The target was a DUF86 domain-containing protein: MSRDKAFLRHILDEVKFLNNQFKGLELHELMEDEVLKRACVRSLEVIGEAVKNLSETFKRGHPEIEWRKIAGLRDKLIHHYFGVDWDIVWDIIRNKIPDLEEKIRRLIEEEF

The starting antibody Fv, numbered sequentially along each chain, was: VH: QITLKESGPTLVKPTQTLTLTCTVSGFSLTEFAVHWIRQPPGKALEWLGVIYVKGKTAYNAAFMSRLTITKDNSKNQVVLTMNNMDPVDTATYYCARENDGGDGLLYWGQGTLVTVSS VL: DIQMTQSPSSLSASVGDRVTITCKASQDVDKRLAWYQQKPGKAPKLLIYDATSRATGVPDRFSGSGYGTDFTFTISSLQPEDIATYFCQQDDTAVFTFGQGTKLEIK

This is the structural model for those sequences.
């Protein structure tokens, strides 16, 4: 199995989890759910690390995905002095992750 | 042992089409992209283009209108075609393979000098 | 396209000297930078990839540093066999670009 395919499947699993958990969710409901808060940050970190493990050639061939922004998710989410920025977490999951799911699914189907 | 070797004509007349073949060994064209680079005598390296494992290509915009890169995976060959050659296109032409992670061009052919003159 | 500008364009130094060559990208290329050595009549040889990593078999007197737009290549103690032209190259986008080269000579 291609190494890139394996990491893409890891990404797909995490984005599917996030999209399912956030369906119909309001921000205040997230902020009251300590289990979901920890789970979604971990999922975003797993996504970022999986992107770092994709080959540079594969990433260059698919510029429609903002690979560097995804790889930097951990750094973007965590302030040195303030902890997790939940507004950024919410924005990423609501506004970026659904598009990412579609793109990753297409890549797995078309490239493998 | 990974090798790449450029072959084709060493002399081309202006306006003619150049065809160069890169024959590869020690790796599969289904696993690695191959690049073409040229170097006019005494001048800098110029990246020309790449062909990816699935056949998609990318080209230097300066050459895009007259440059085509194709491949035959079963023959281990990557072919550069450049139309409408001009004396300024005189250069050594190289093919190269990326490092395993796609970071840098690790394996290069020896290059072939193509002279364009009347 | 991302332009890569090297400084200096040529350089003379003595055996044992520390040599530094810089490369500036026209936009942020993260760590996507390689350095090559080219001796007359030969194909380029990859020395450094990912800005700082030495390719296999490259002596440790060769090093790279930098991130983003500003990169540095260093030879810690110049040897006679290091006479060559040195090129930087970005691989951040599908369109690769090379610096114009730095010709290194021994005094």

All structures and outcomes described here are computed predictions that have not been verified by experiment.

Trial 1 made the change L:T93E in CDR-L3 (H: and L: mark the binder's heavy and light chains; target residues have no prefix). The threonine had only grazed R60. When we introduced this change, we saw far looser predicted binding, and the start remained the running best. The variant could not be placed reliably on the target, so no contacts explained the loss.

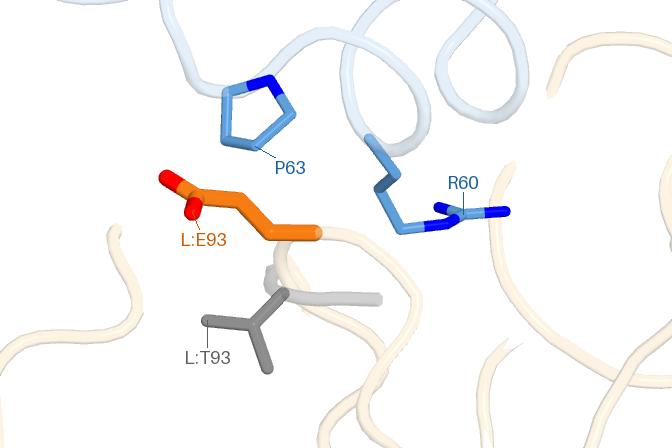
L:T93E overlaid on the earlier pose near R60 and P63, with the old side chain gray, the new one orange and target residues blue. Each close-up shows one of several predicted models, with close polar atoms joined by dashes; the text counts only contacts that most of the models share.

Trial 2 combined H:Y52F in CDR-H2 with L:D91Y in CDR-L3. H:Y52 had rested against T57, while L:D91 had held R60 through a salt bridge and a backbone hydrogen bond. In our computational screen, the pair was predicted to strengthen binding, and it became the running best. H:F52 touched both T57 and G61, L:Y91 kept only the backbone bond, and H:K54 reached E111. The salt bridge thus seemed dispensable, perhaps because H:E98 also paired with R60, but neither change could be credited alone.

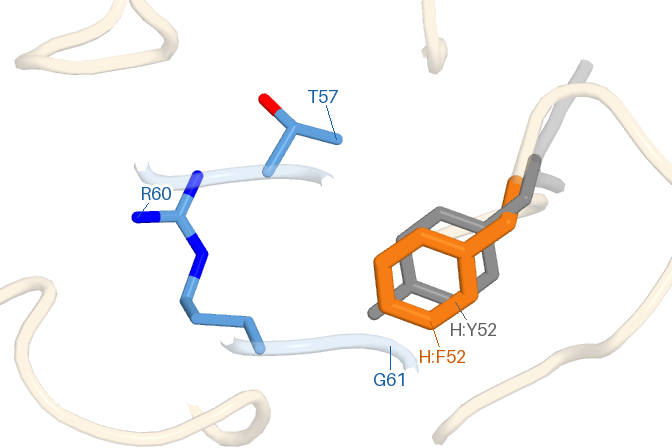
H:Y52F with T57, R60 and G61.

Trial 3 tested L:A94Y in CDR-L3, where the alanine had made marginal contact with R60. With the tyrosine in place, modelled engagement of the target was far worse than for the running best. No dependable pose emerged, possibly because an aromatic ring did not fit so close to R60.

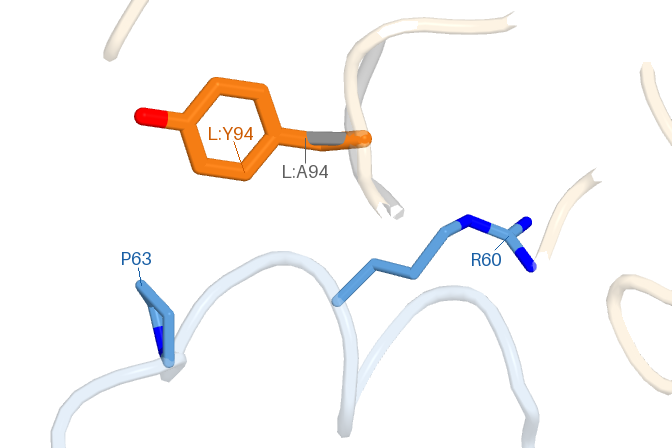
L:A94Y with R60 and P63.

Trial 4 joined H:K54N in CDR-H2 to L:D28E and L:V29I in CDR-L1. H:K54 had lain against E111, L:D28 had formed a salt bridge and a backbone hydrogen bond with R68, and L:V29 had brushed R68. We note that this set was expected to strengthen the complex, and all three changes were carried forward. H:N54 hydrogen-bonded to E111, as suits an amide facing a carboxylate. L:E28 and L:I29 only skimmed R68, which now paired with L:D30, while H:F52 and H:E98 lost their packing against T57. The new polar contacts may have outweighed these losses, although no change was isolated.

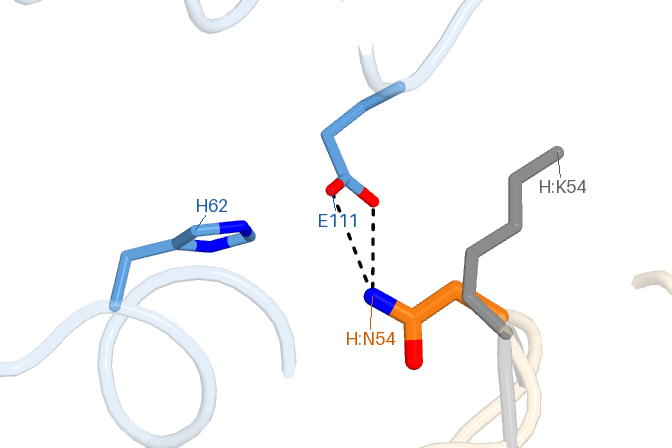
H:K54N with the target's H62 and E111.

Trial 5 made H:E98D and H:D103T in CDR-H3, together with L:R32Y in CDR-L1. H:E98 had hydrogen-bonded to T57 and formed a salt bridge with R60, whereas H:D103 had no consistent partner. L:R32 had packed and paired with E56, close to the like charges of K59 and R68. On introducing the three changes, we saw much looser computed binding. The model gave no trustworthy placement, and the loss could not be assigned to any one change.

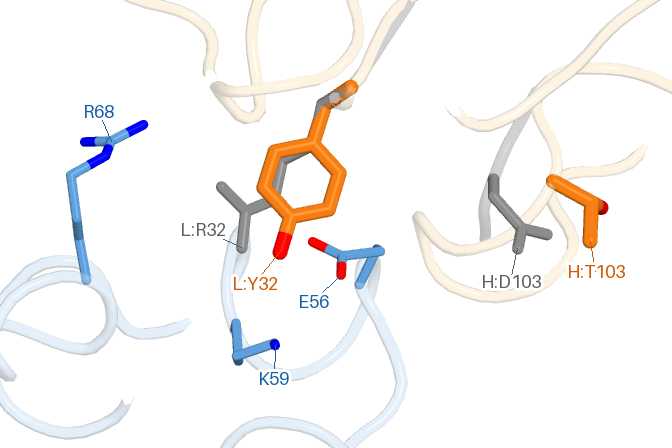
L:R32Y and H:D103T overlaid on the earlier pose, with E56, K59 and R68.

Trial 6 paired H:E98D with L:D30E, shortening the acid that had held T57 and R60 and lengthening one that had bridged to R68. Our screen predicted that this would greatly weaken binding. The binding geometry was left uncertain. Since both changes preserved charge, side-chain reach probably mattered at one or both sites.

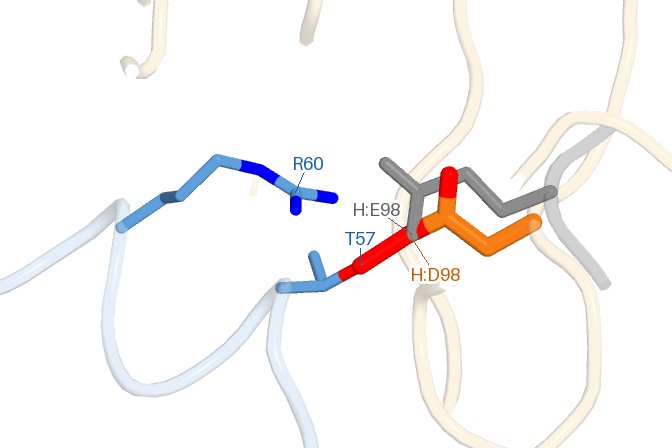
H:E98D with T57 and R60.

Trial 7 tested L:F96S in CDR-L3, replacing a ring that had lain against R60. With serine in place, the target was predicted to be engaged far less well than by the running best. No reliable complex was obtained. Aromatic rings offer arginine a broad packing surface, which a small polar side chain probably could not supply.

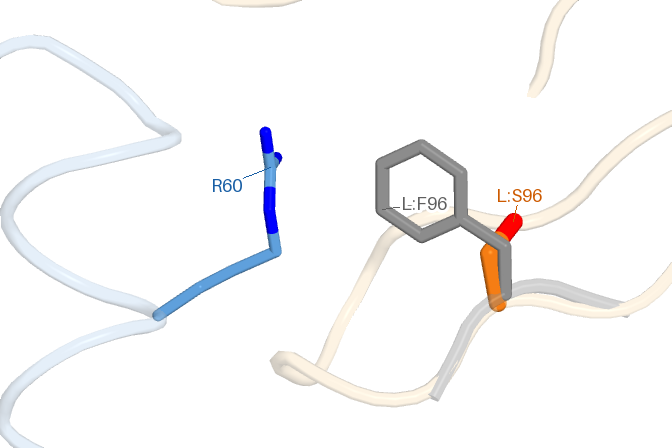
L:F96S overlaid on the earlier pose, with R60.

Trial 8 made L:R32Y alone, exchanging the arginine that had paired with E56 near K59 and R68. This change was expected to weaken the complex severely. The variant had no credible pose, suggesting that in this background the contact with E56 was worth more than any relief from neighbouring positive charges.

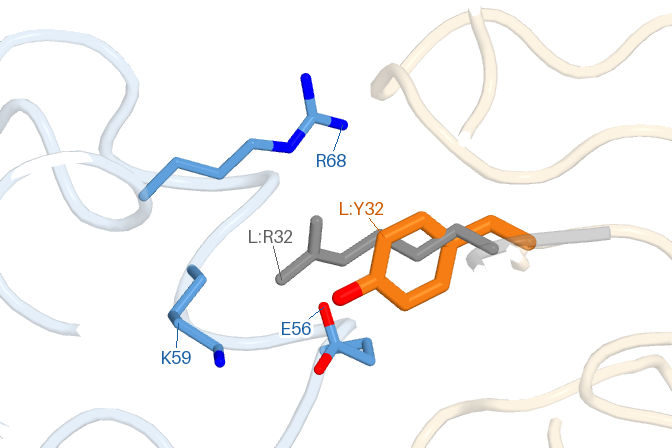
L:R32Y with E56, K59 and R68.

Trial 9 reversed a charge in CDR-H3 with H:D103K. The aspartate had made no lasting contact with the target. When we introduced the lysine, we saw tighter predicted binding, and the variant became the running best. H:K103 packed against E56, and L:Y91 now did so too. Replacing an acid with a long, positive side chain plausibly suited this glutamate's surroundings, although no new salt bridge was modelled.

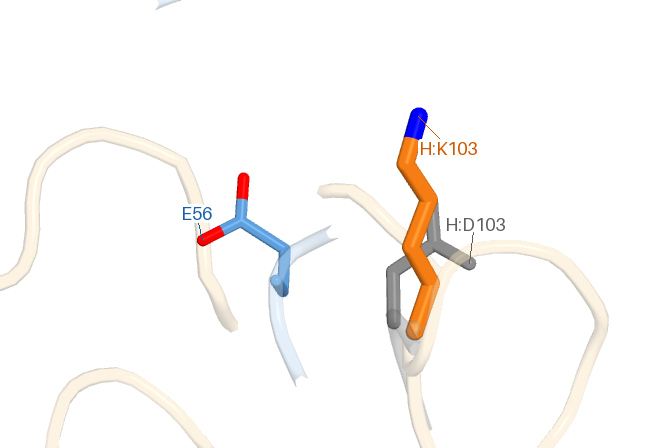
H:D103K with E56.

Trial 10 tested L:D30N, turning the acid that had formed a salt bridge with R68 into an amide. In the computational screen, this was predicted to weaken binding. L:N30 scarcely reached R68, and L:Y91 lost its packing against E56, although H:N54 gained packing against E111. Because the two side chains are similar in size, the missing charge was the likely cause.

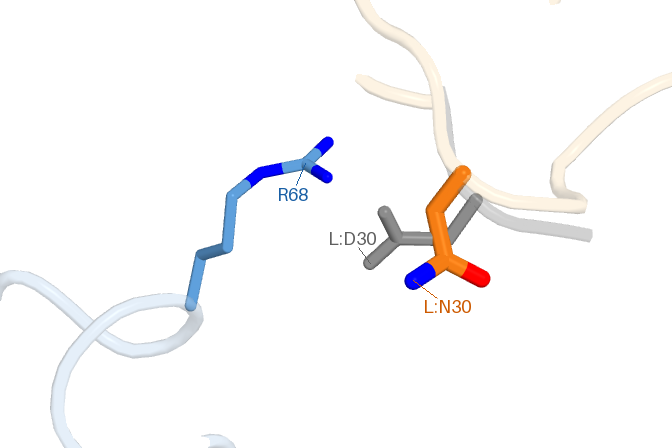
L:D30N with R68.

Trial 11 combined L:E28D, L:R32Y and L:F96L. In the running best, the backbone of L:E28 had hydrogen-bonded to R68, L:R32 had paired with E56, and L:F96 had rested on R60. With these changes in place, computed engagement fell far below that of the running best. The model settled on no convincing arrangement. The loss was consistent with the single changes at L:R32 and L:F96, but the effect of leucine itself was not isolated.

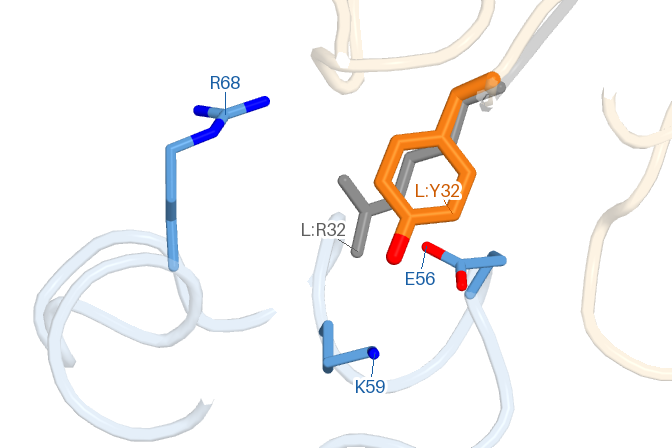
L:R32Y overlaid on the earlier pose, with E56, K59 and R68.

Trial 12 made H:G101T and H:G102L in CDR-H3, along with L:A94Q. H:G101 had shared a backbone-to-backbone hydrogen bond with E56, the backbone of H:G102 had bonded to R60, and L:A94 had lightly touched R60. We note that the combination was expected to weaken the complex greatly. Its contacts could not be read with confidence. All three changes added bulk, which may have crowded the site or altered a loop shape that glycine allowed.

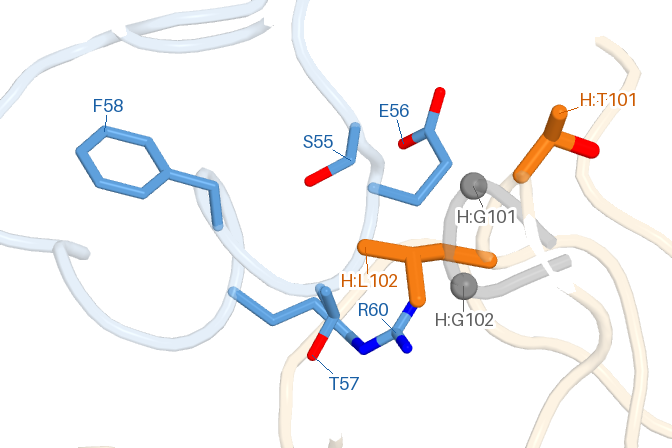
H:G102L and H:G101T overlaid on the earlier pose, with S55, E56, T57, F58 and R60.

Trial 13 removed a hydroxyl group with L:Y91F. The tyrosine had packed against E56 and bonded to R60 through its backbone. On introducing phenylalanine, we saw looser modelled binding. The backbone bond survived but the E56 packing did not, and added packing at T57 and E111 did not compensate. The hydroxyl may have made the ring a better neighbour for the charged E56.

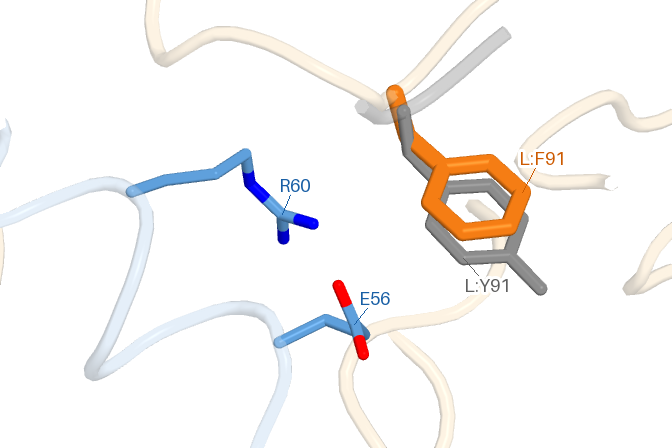
L:Y91F with E56 and R60.

Trial 14 paired H:K103N with L:R32K. Both original residues had packed against E56, and L:R32 had also formed a salt bridge with it. In our screen, the pair was predicted to weaken binding. H:N103 made no persistent contact, whereas L:K32 kept both the packing and the salt bridge. The contacts pointed to the loss of H:K103, but a cost of exchanging arginine for lysine could not be excluded.

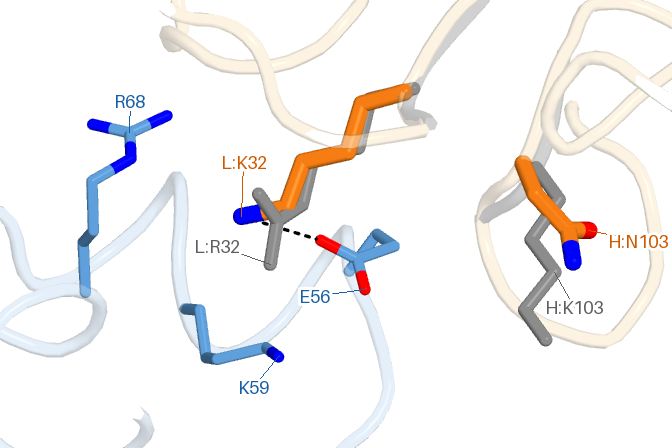
L:R32K and H:K103N with E56, K59 and R68.

Trial 15 combined H:G101S, L:R32Y and L:T93D. H:G101 had bonded to the backbone of E56, L:R32 had paired with its side chain, and L:T93 had grazed R60. With these changes in place, the target was predicted to be engaged less well than by the running best. H:S101 kept the backbone bond, and L:D93 stayed at the fringe of R60. L:Y32 lay against R68 instead of E56, and L:Y91 also lost its E56 packing. Weaker coverage of E56 probably outweighed new contacts at T57, R68 and E111. The contacts did not explain why this variant retained a pose when earlier ones carrying L:R32Y had not.

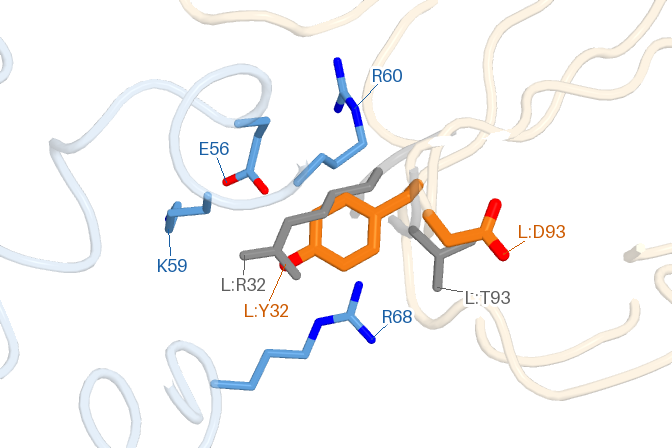
L:R32Y and L:T93D with E56, K59, R60 and R68.

Trial 16 made H:F52W, L:E28D and L:Y91F. In the running best, H:F52 had covered R60 and G61, L:E28 had bonded to R68 through its backbone, and L:Y91 had contacted E56 and R60. Together, the changes were expected to weaken the complex. H:W52 kept the packing and added hydrogen bonding to T57, including its backbone. L:D28 gained a salt bridge with R68 as L:D30 lost its own, and L:F91 this time kept the E56 packing. These contacts did not readily explain the loss, although L:Y91F had been unfavorable alone.

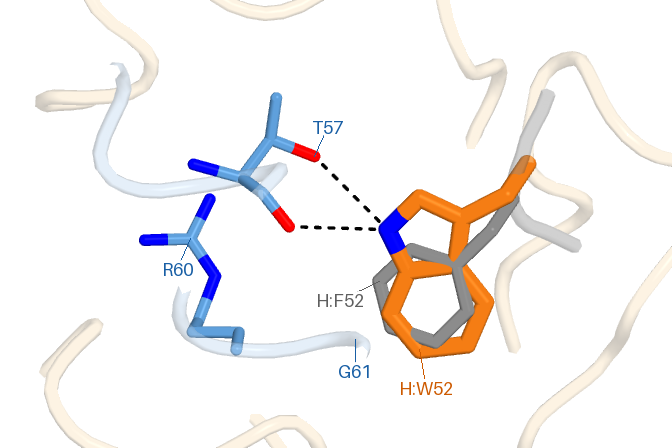
H:F52W with T57, R60 and G61.

Trial 17 tested L:Y91L, placing an aliphatic residue where tyrosine had packed against E56 and made a backbone bond to R60. When we introduced leucine, we saw looser predicted binding. The backbone bond remained, but neither L:L91 nor L:R32 packed against E56, and H:F52 shifted its packing from R60 to T57. Leucine probably lacked the reach and polar tip that suited tyrosine to this site.

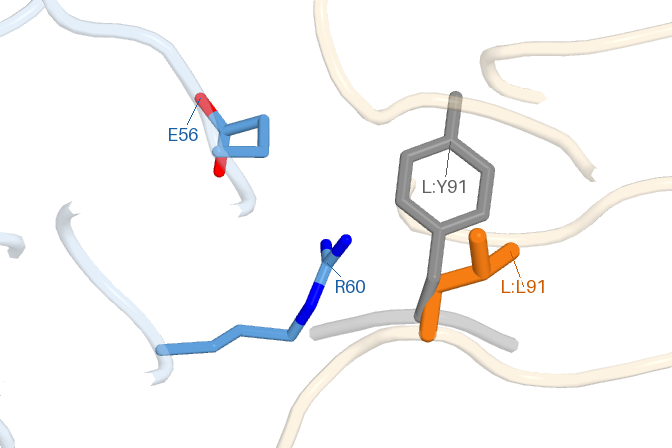
L:Y91L with E56 and R60.

Trial 18 paired H:G101D with L:R32Y, at positions that had held the backbone and side chain of E56, respectively. Our computational screen predicted weaker binding than for the running best. H:D101 preserved the backbone bond and added a salt bridge with R3. L:Y32 again lay against R68, and L:Y91 moved its packing from E56 to R60. The new salt bridge apparently did not make up for the contacts lost at E56.

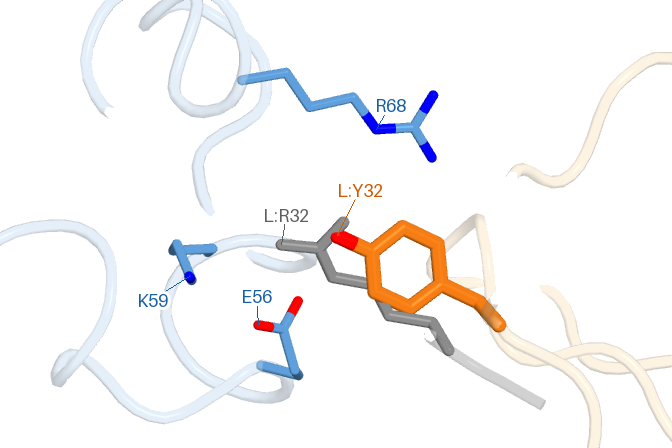
L:R32Y beside E56, K59 and R68.

The overall best was the design from trial 9, carrying H:Y52F, H:K54N, H:D103K, L:D28E, L:V29I and L:D91Y. It was predicted to bind far better than the start, and its interface was modelled with moderate confidence. Its sequence was: VH: QITLKESGPTLVKPTQTLTLTCTVSGFSLTEFAVHWIRQPPGKALEWLGVIFVNGKTAYNAAFMSRLTITKDNSKNQVVLTMNNMDPVDTATYYCARENDGGKGLLYWGQGTLVTVSS VL: DIQMTQSPSSLSASVGDRVTITCKASQEIDKRLAWYQQKPGKAPKLLIYDATSRATGVPDRFSGSGYGTDFTFTISSLQPEDIATYFCQQYDTAVFTFGQGTKLEIK

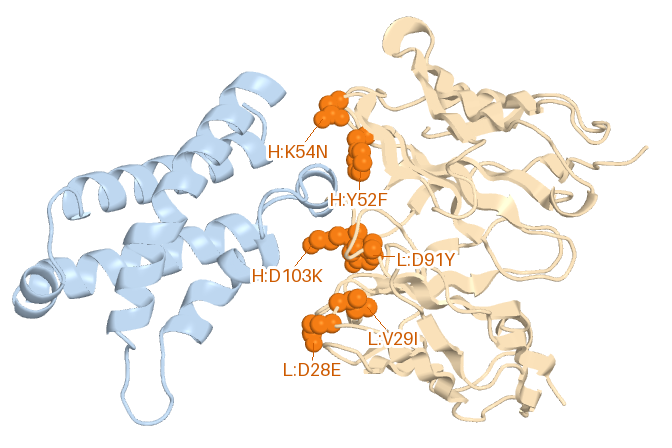
The whole final complex, with the target pale blue, the binder pale orange and side chains that differ from the start as orange spheres.

Overall, the predictions favored a binder built around the target's E56, R60 and R68. At E56, they favored long, positive side chains at L:32 and H:103, tyrosine over phenylalanine or leucine at L:91, and a backbone hydrogen bond from H:101. At R60, they favored an aromatic ring at L:96, backbone bonds from H:G102 and L:Y91, and a glutamate at H:98 that also reached T57. R68 was met by acids at L:30 and L:92 and by the backbone of L:28. Phenylalanine at H:52, against R60 and G61, and asparagine at H:54, facing E111, completed the interface, although each was introduced only alongside other changes.

The predictions disfavored neutralizing L:D30 and, more strongly, placing tyrosine at L:32 or L:94, glutamate at L:93 or serine at L:96. Shortening H:E98 and enlarging the CDR-H3 glycines also appeared unfavorable, on the evidence of combined changes only. Extra contacts at T57, E111 or R3 were not predicted to compensate for a looser hold on E56.